User: The target is the DnaB-like helicase N-terminal domain-containing protein from Burkholderia.

Target sequence: MLIDETDEYTFGEQIVLNAYLCRMARADTDWAWLCPADFSHDLHGRIFRHIRKLACEGTEHNVATVLDSMLTDRRSCVTPAVREYVEWLADGLPLPIAATQRAFHAFMQSTVSRRLHALTGAHAE

Starting minibinder: SEEEYFEAFDKIDSYLQNGEIDKAEEALEEFVREASGKENPEIVRQVKGQFNFMISFYRYLEERHRRRRRRR

Predicted complex (target, then binder):
């Protein structure tokens, strides 16, 4: 696997990408605040960039379409290992309830805390 | 405020962890109503987006567990 870390924060990023690959990532405006830069792993950011691009274009975002989109982008560097990882994120990632909830909470709390702090700081309160 | 945000976040997350999605939605609506007259509209929009994502994710997680049980 290209990403060997199993810490809770890495798992949280994997969980979010799983949700998008499995049709949760709609191009709805109410929660389209997440950005590729919110991911600490470069590969996760690249995968999400293509998910968001497809959603903005009104195209389905699943394993096949995301990989096709990445293949047309020279900077995405799709290798057999990357393909296997994206497939695993969608179909092979275990989602035990308690661990999944903890990892999702940690990712959401950290990401939004950083962005909210930046927004509040810019407005001086 | 940041403190009000974290209180709402913890409240909503607690409801979601307990499977009380309707209560989480009510808490979100209450937060948005209370914040809309007080806070920067962009901040309110960002927080609303986050809370909606959290609710949608927990619905997805419940649906996925149901499907995995059927496949077994």
């Amino acid at each position: 696997m290209l990403i060997d870390e199993t810490d809770e924060y890495t798992f949280g990023e994997q969980i979010v990408l799983n949700a998008y690959l499995c049709r949760m990532a709609r191009a709805d405006t109410d929660w389209a605040w997440l950005c590729p830069a919110d991911f600490s792993h470069d590969l996760h950011g690249r995968i999400f960039r293509h998910i968001r691009k497809l959603a903005c274009e009104g195209t389905e975002h699943n394993v096949a379409t995301v990989l096709d989109s990445m293949l047309t982008d020279r900077r995405s560097c799709v290798t057999p290992a990357v393909r296997e990882y994206v497939e695993w994120l969608a179909d092979g990632l275990p989602l035990p309830i308690a661990a999944t909830q903890r990892a999702f909470h940690a990712f959401m709390q950290s990401t939004v805390s950083r962005r909210l702090h930046a927004l509040t700081g810019a407005h001086a309160e | 405020s940041e403190e009000e945000y974290f209180e709402a976040f913890d409240k909503i997350d607690s409801y979601l962890q307990n499977g009380e999605i309707d209560k989480a939605e009510e808490a979100l609506e209450e937060f948005v109503r209370e914040a809309s007259g007080k806070e920067n509209p962009e901040i309110v929009r960002q927080v609303k987006g986050q809370f909606n994502f959290m609710i949608s994710f927990y619905r997805y997680l419940e649906e996925r567990h149901r499907r995995r049980r059927r496949r077994r």

Advisor: All structures and outcomes here are computational predictions, and none has been checked by experiment.

User: The first round puts glutamate in place of the binder's Gln17, which lies against target Gln101 from helix 1, and threonine in place of Gln46, which meets target Trp33 from helix 3. What happens?

Advisor: The prediction is essentially level, so the starting design remains the incumbent. Glu17 only grazes target Gln101, while Thr46 keeps target Trp33 and adds Arg115. Small gains and losses may cancel.

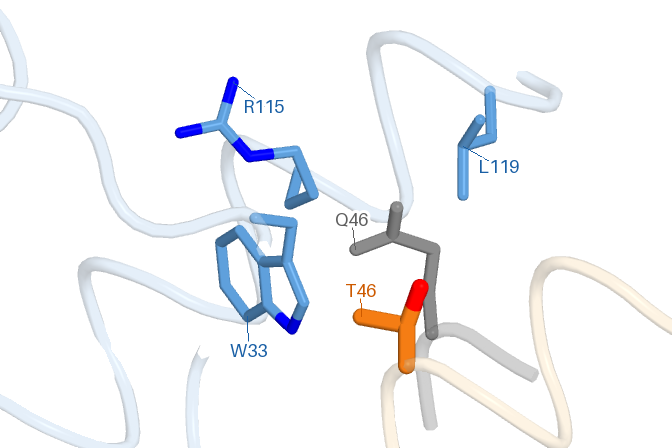
Threonine in place of Gln46, with the old side chain gray, the new one orange, and target Trp33, Arg115 and Leu119 blue. In every panel, a dashed line is a polar contact in that particular model; the text counts only contacts that most of the models share.

User: What about histidine in place of Glu2 in helix 1, which skims target Ser113 and His117, with lysine in place of Asn52 in helix 3, which has no lasting contact?

Advisor: This pair comes out far ahead in the prediction and becomes the incumbent. His2 rests against target Leu116, Lys52 brushes target Asp30, and binder Gln46 gains a backbone hydrogen bond to target Trp33. A ring against leucine and a positive charge near aspartate could both help, but their shares cannot be separated.

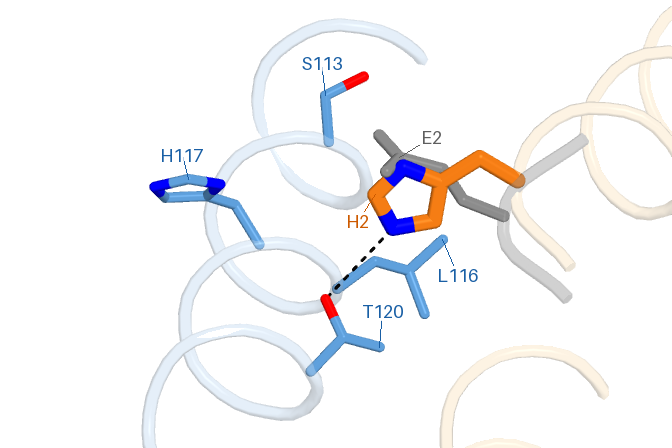
Histidine in place of Glu2, with target Ser113, Leu116, His117 and Thr120.

User: Next is phenylalanine in place of Tyr5, which touches target Val112 and Leu116 from helix 1, and alanine in place of Arg64, which touches target Leu95 from helix 3.

Advisor: The design scores far below the incumbent. Phe5 keeps only target Leu116, and Ala64 loses hold of the target. Either the missing hydroxyl or the loss of arginine's long reach could be responsible.

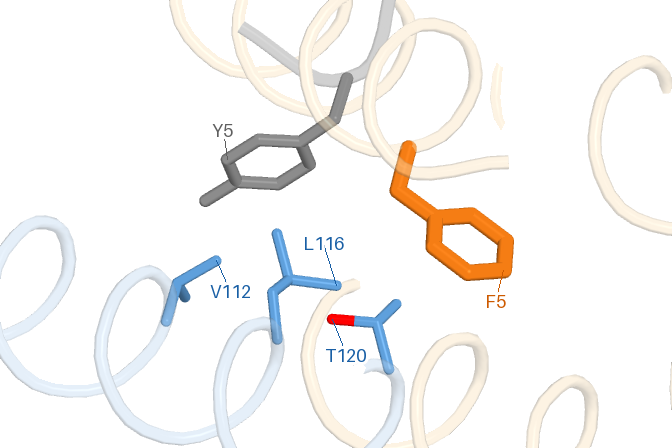
Phenylalanine in place of Tyr5, with target Val112, Leu116 and Thr120.

User: And leucine in place of Phe6 in helix 1, with glycine in place of Phe57 in helix 3? Phe6 grazes target Gln109 and Ser113, while Phe57 contacts target Ile15, Ala19, Met24, Thr100 and Phe104.

Advisor: It underperforms heavily in silico. The binder shifts on the target, with Leu6 just reaching target Leu116 and Gly57 scarcely meeting target Trp31 and Phe104. Glycine probably leaves a hydrophobic patch uncovered and weakens the helix, though Leu6 may contribute.

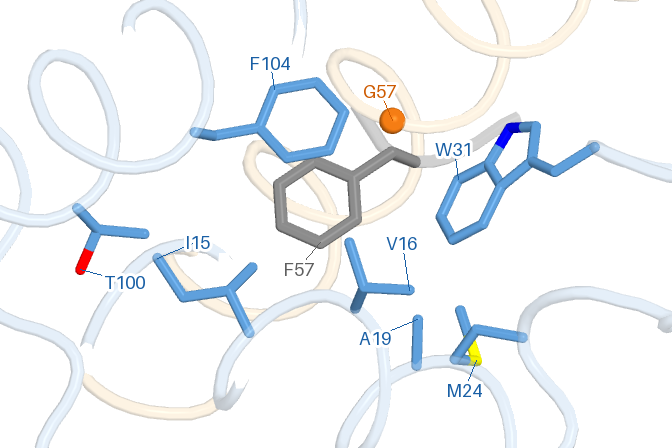
Glycine in place of Phe57, with target residues including Ile15, Ala19, Trp31 and Phe104.

User: Suppose helix 3 takes tyrosine in place of that same Phe57 and glutamate in place of Tyr60, which hydrogen-bonds to target Asn18 and touches Ala19, Cys22 and Met24.

Advisor: The result is about even, and the incumbent stays. Tyr57 preserves the phenylalanine's contacts, while Glu60 retains only target Met24. Binder Phe6 gains target Val112, Ser113 and Leu116, which may offset the loss.

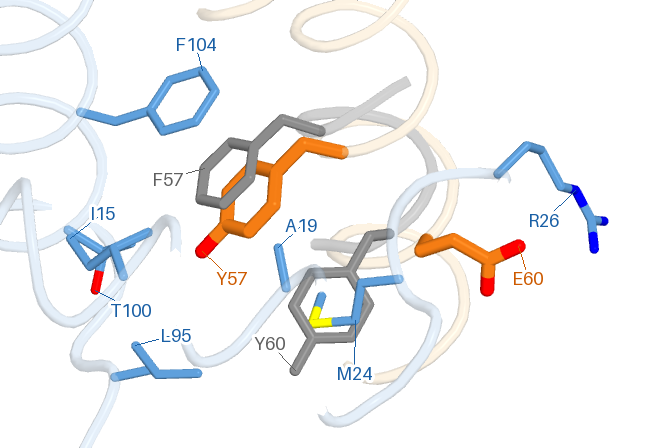
Tyrosine in place of Phe57 and glutamate in place of Tyr60, with target residues including Ala19, Met24 and Phe104.

User: How does glutamate in place of Gln46 fare alone? The glutamine now hydrogen-bonds to target Trp33 and Arg115.

Advisor: It comes out behind in the prediction. Glu46 forms a salt bridge with target Arg115 and touches Leu119, but the backbone bond to target Trp33 goes, as does binder Gln50's bond to the backbone of target Met108. In this setting, the charge pair apparently does not repay those losses.

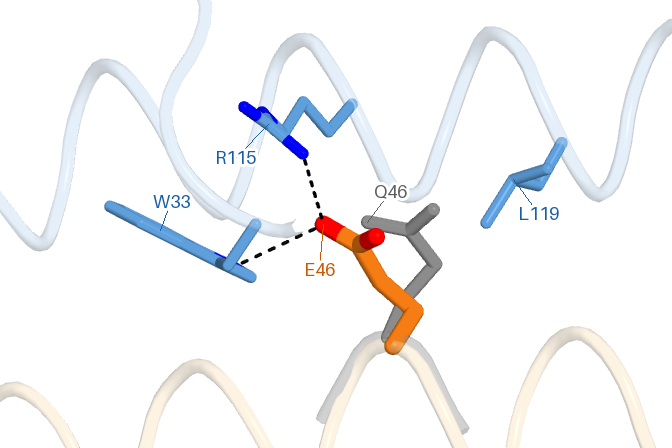
Glutamate in place of Gln46, with target Trp33, Arg115 and Leu119.

User: What about isoleucine in place of Phe53? This helix 3 residue sits among target Val16, Tyr20, Trp33, Leu34, Phe104 and Met108.

Advisor: The mutant scores far below the incumbent, and the prediction cannot place it reliably on the target. That suggests this pocket needs a broad aromatic ring, which a smaller, branched side chain cannot replace despite being hydrophobic.

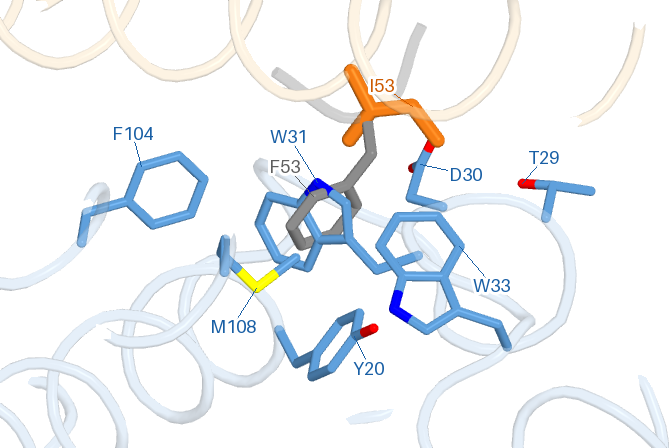
Isoleucine in place of Phe53, with target residues including Tyr20, Trp33, Phe104 and Met108.

User: Helix 1 now gets valine in place of Phe6, lightly touching target Gln109 and Ser113, and tryptophan in place of Phe9, lying against target His105, Met108 and Gln109.

Advisor: In silico, this underperforms by a wide margin. Val6 makes no lasting contact, and Trp9 trades target His105 for Val112. Binder Glu42 and Ile43 also lose their target contacts, so a smaller residue near a bulkier one may unsettle both contacting helices.

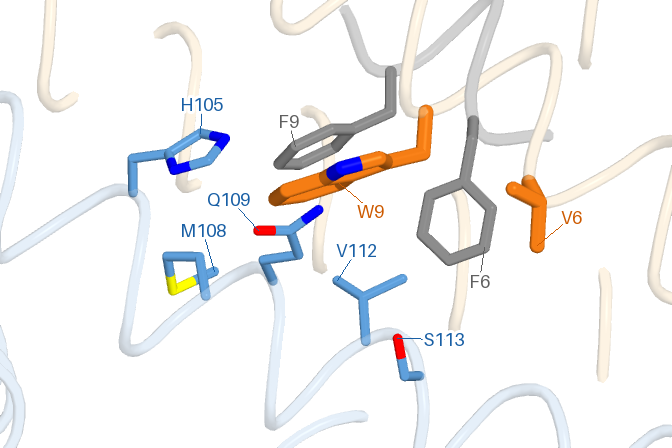
Tryptophan in place of Phe9 and valine in place of Phe6, with target His105, Met108, Gln109, Val112 and Ser113.

User: And serine in place of Asp13, which hydrogen-bonds to target His105 from helix 1?

Advisor: It ties with the incumbent, more or less, and is not kept. Ser13 makes the same bond, so a neutral polar group seems to serve as well as a charged one.

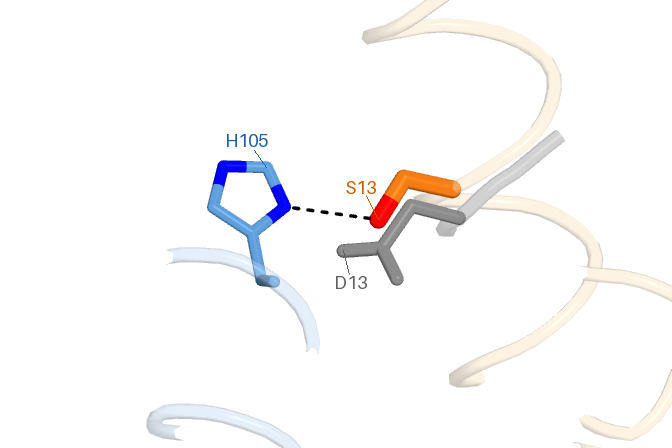
Serine in place of Asp13, with target His105.

User: Next is alanine in place of Gln50 in helix 3. The glutamine touches target Trp33 and Val112 and hydrogen-bonds to the backbone of target Met108.

Advisor: This one scores above the incumbent and replaces it. Ala50 keeps only target Trp33, but binder Phe6 now settles against target Gln109, Val112 and Ser113. A small, helix-favoring residue may allow a better fit that outweighs the lost hydrogen bond.

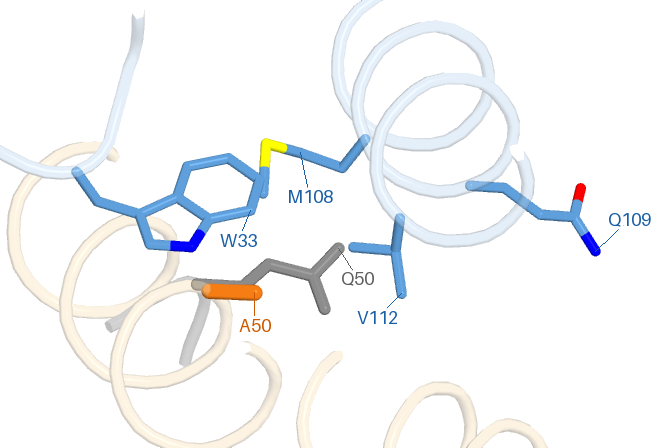
Alanine in place of Gln50, with target Trp33, Met108, Gln109 and Val112.

User: What about alanine in place of Arg64 with phenylalanine in place of His65? Late in helix 3, they contact target Leu95 and Ile97, respectively.

Advisor: The pair comes out behind in the prediction. Phe65 spreads over target Leu95, Ile97 and Thr100, while Ala64 hardly reaches Leu95. Both designs with Ala64 lose ground, hinting that arginine's length matters, though neither isolates it.

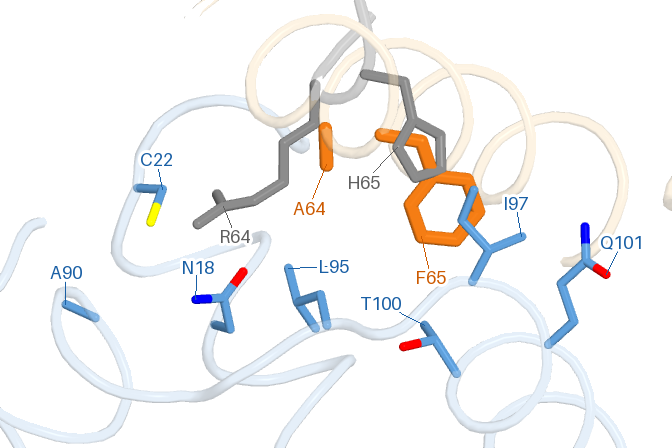
Phenylalanine in place of His65 and alanine in place of Arg64, with target residues including Leu95, Ile97 and Thr100.

User: Consider arginine in place of Tyr5, which rests on target Leu116, and methionine in place of Leu61, which meets target Thr100 from helix 3.

Advisor: That scores far below the incumbent. Met61 keeps its partner, but Arg5 only skims target Leu116, and binder Phe6 loses target Val112 and Ser113. Even a new salt bridge from binder Lys52 to target Asp30 does not compensate. With the Phe5 result, this suggests a preference for tyrosine, though both rounds include another mutation.

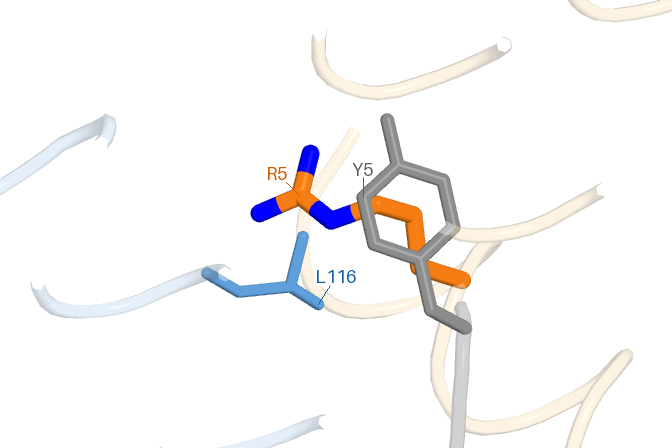
Arginine in place of Tyr5, with target Leu116.

User: How about proline in place of Asn40, a loop residue grazing target His123, and valine in place of Phe57, now against target Ile15, Val16, Ala19, Trp31 and Phe104?

Advisor: It outperforms the incumbent in silico and takes over. Pro40 has no persistent target contact, and Val57 keeps just target Trp31 and Phe104, so the contacts do not explain the gain. Proline may stiffen the loop, and valine, unlike glycine, may cover enough hydrophobic surface.

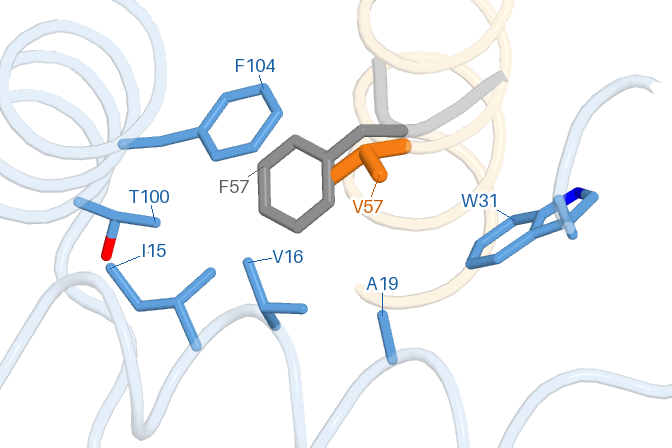
Valine in place of Phe57, with target residues including Ala19, Trp31 and Phe104.

User: Helix 3 next takes leucine in place of Ile43, touching target Leu119, and alanine in place of Tyr60, which hydrogen-bonds to target Asn18 and contacts Ala19, Cys22 and Arg23.

Advisor: The prediction puts it behind. Leu43 keeps target Leu119, but Ala60 meets only target Met24, and the binder sits differently. Losing the tyrosine may matter, yet the earlier design with Glu60 holds level, so the cause is uncertain.

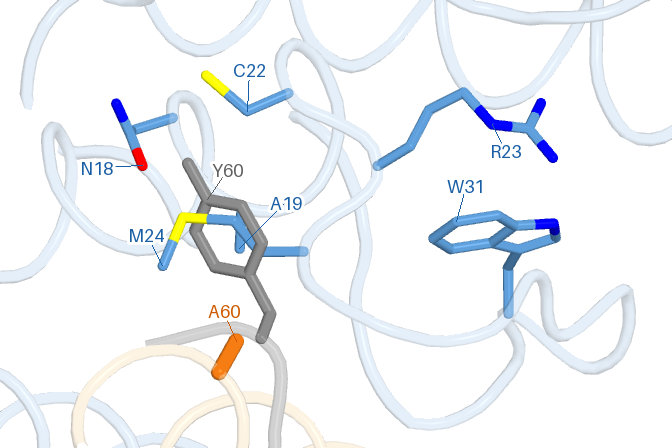
Alanine in place of Tyr60, with target residues including Asn18, Ala19, Cys22, Arg23 and Met24.

User: And methionine in place of Gln17, beside target Gln101, with phenylalanine in place of Tyr58, which contacts target Gln101 and Phe104 from helix 3?

Advisor: This underperforms in silico. Both new residues keep their partners, although binder Phe6 loses target Gln109 and Val112. Each mutation removes a polar group near target Gln101, which may suit that amide poorly.

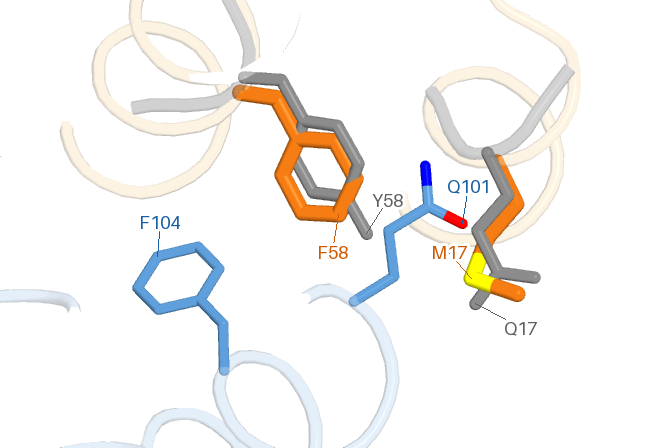
Phenylalanine in place of Tyr58 and methionine in place of Gln17, with target Gln101 and Phe104.

User: What about asparagine in place of Asp10, which hydrogen-bonds to target His105 from helix 1, plus glutamate in place of Gln46, which bonds to target Trp33 and Arg115 and touches Leu119?

Advisor: There is little change, and the incumbent holds. Asn10 only brushes target His105. Glu46 forms its salt bridge with target Arg115 and this time keeps the backbone bond to Trp33, perhaps explaining why no penalty appears.

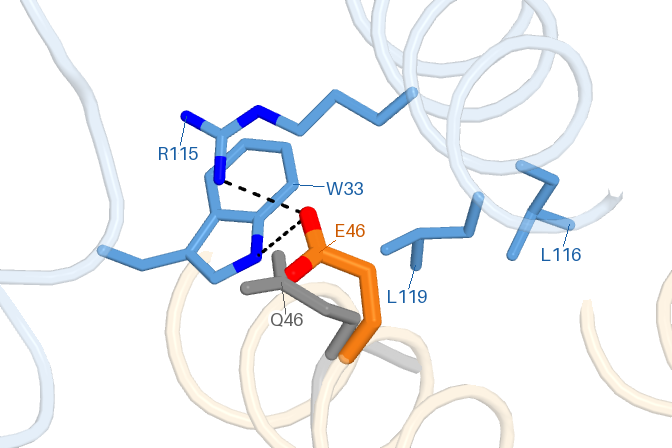
Glutamate in place of Gln46, with target Trp33, Arg115, Leu116 and Leu119.

User: And glutamate in place of Gln46, from those same contacts, with alanine in place of Ser14, a helix 1 residue with no regular target partner?

Advisor: It scores about level and is not adopted. Ala14 also stays clear of the target, and Glu46 again holds target Trp33 and Arg115. The salt bridge seems to add little over glutamine's hydrogen bond.

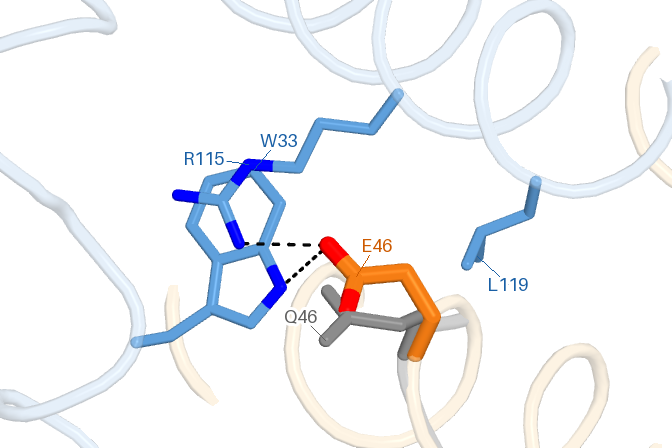
Glutamate in place of Gln46, with target Trp33, Arg115 and Leu119.

User: Which design is best overall?

Advisor: The one carrying His2, Pro40, Ala50, Lys52 and Val57. It comes out far ahead of the start, with a confidently predicted interface.

Final sequence: SHEEYFEAFDKIDSYLQNGEIDKAEEALEEFVREASGKEPPEIVRQVKGAFKFMISVYRYLEERHRRRRRRR

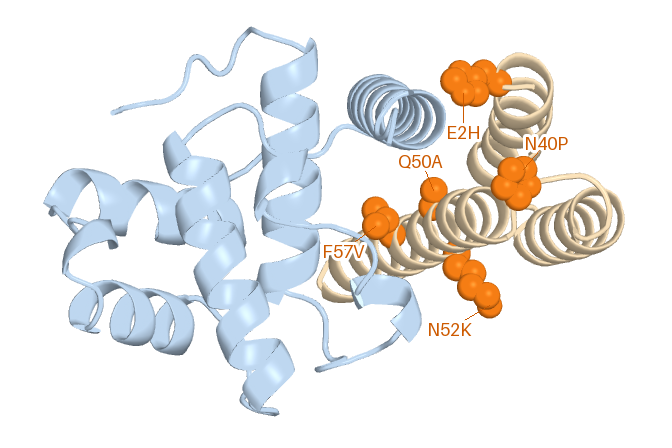
The final complex, with the target pale blue, the binder pale orange and side chains that differ from the start as orange spheres.

User: What does this target want from a binder?

Advisor: The predictions favor an aromatic anchor at binder position 53, among target Tyr20, Trp33, Leu34, Phe104 and Met108, and a small residue at position 50 beside target Trp33. At position 57, against target Trp31 and Phe104, valine or an aromatic ring is accommodated. Glutamine suffices at position 46 for bonding to target Trp33 and Arg115, and aspartate or serine at position 13 for target His105.

Paired mutations give less certain support to the binder's His2, Tyr5, Phe6 and Phe9 along the target helix from His105 to Leu116. The same goes for binder Lys52 near target Asp30, Arg64 on target Leu95, polar groups near target Gln101, and proline in the binder's loop.

The predictions argue most clearly against swapping binder Phe53 for isoleucine, and more tentatively against glycine at position 57, alanine at 60 or 64, and replacing the aromatic residues of helix 1. They give no reason to expect an added salt bridge alone to improve binding.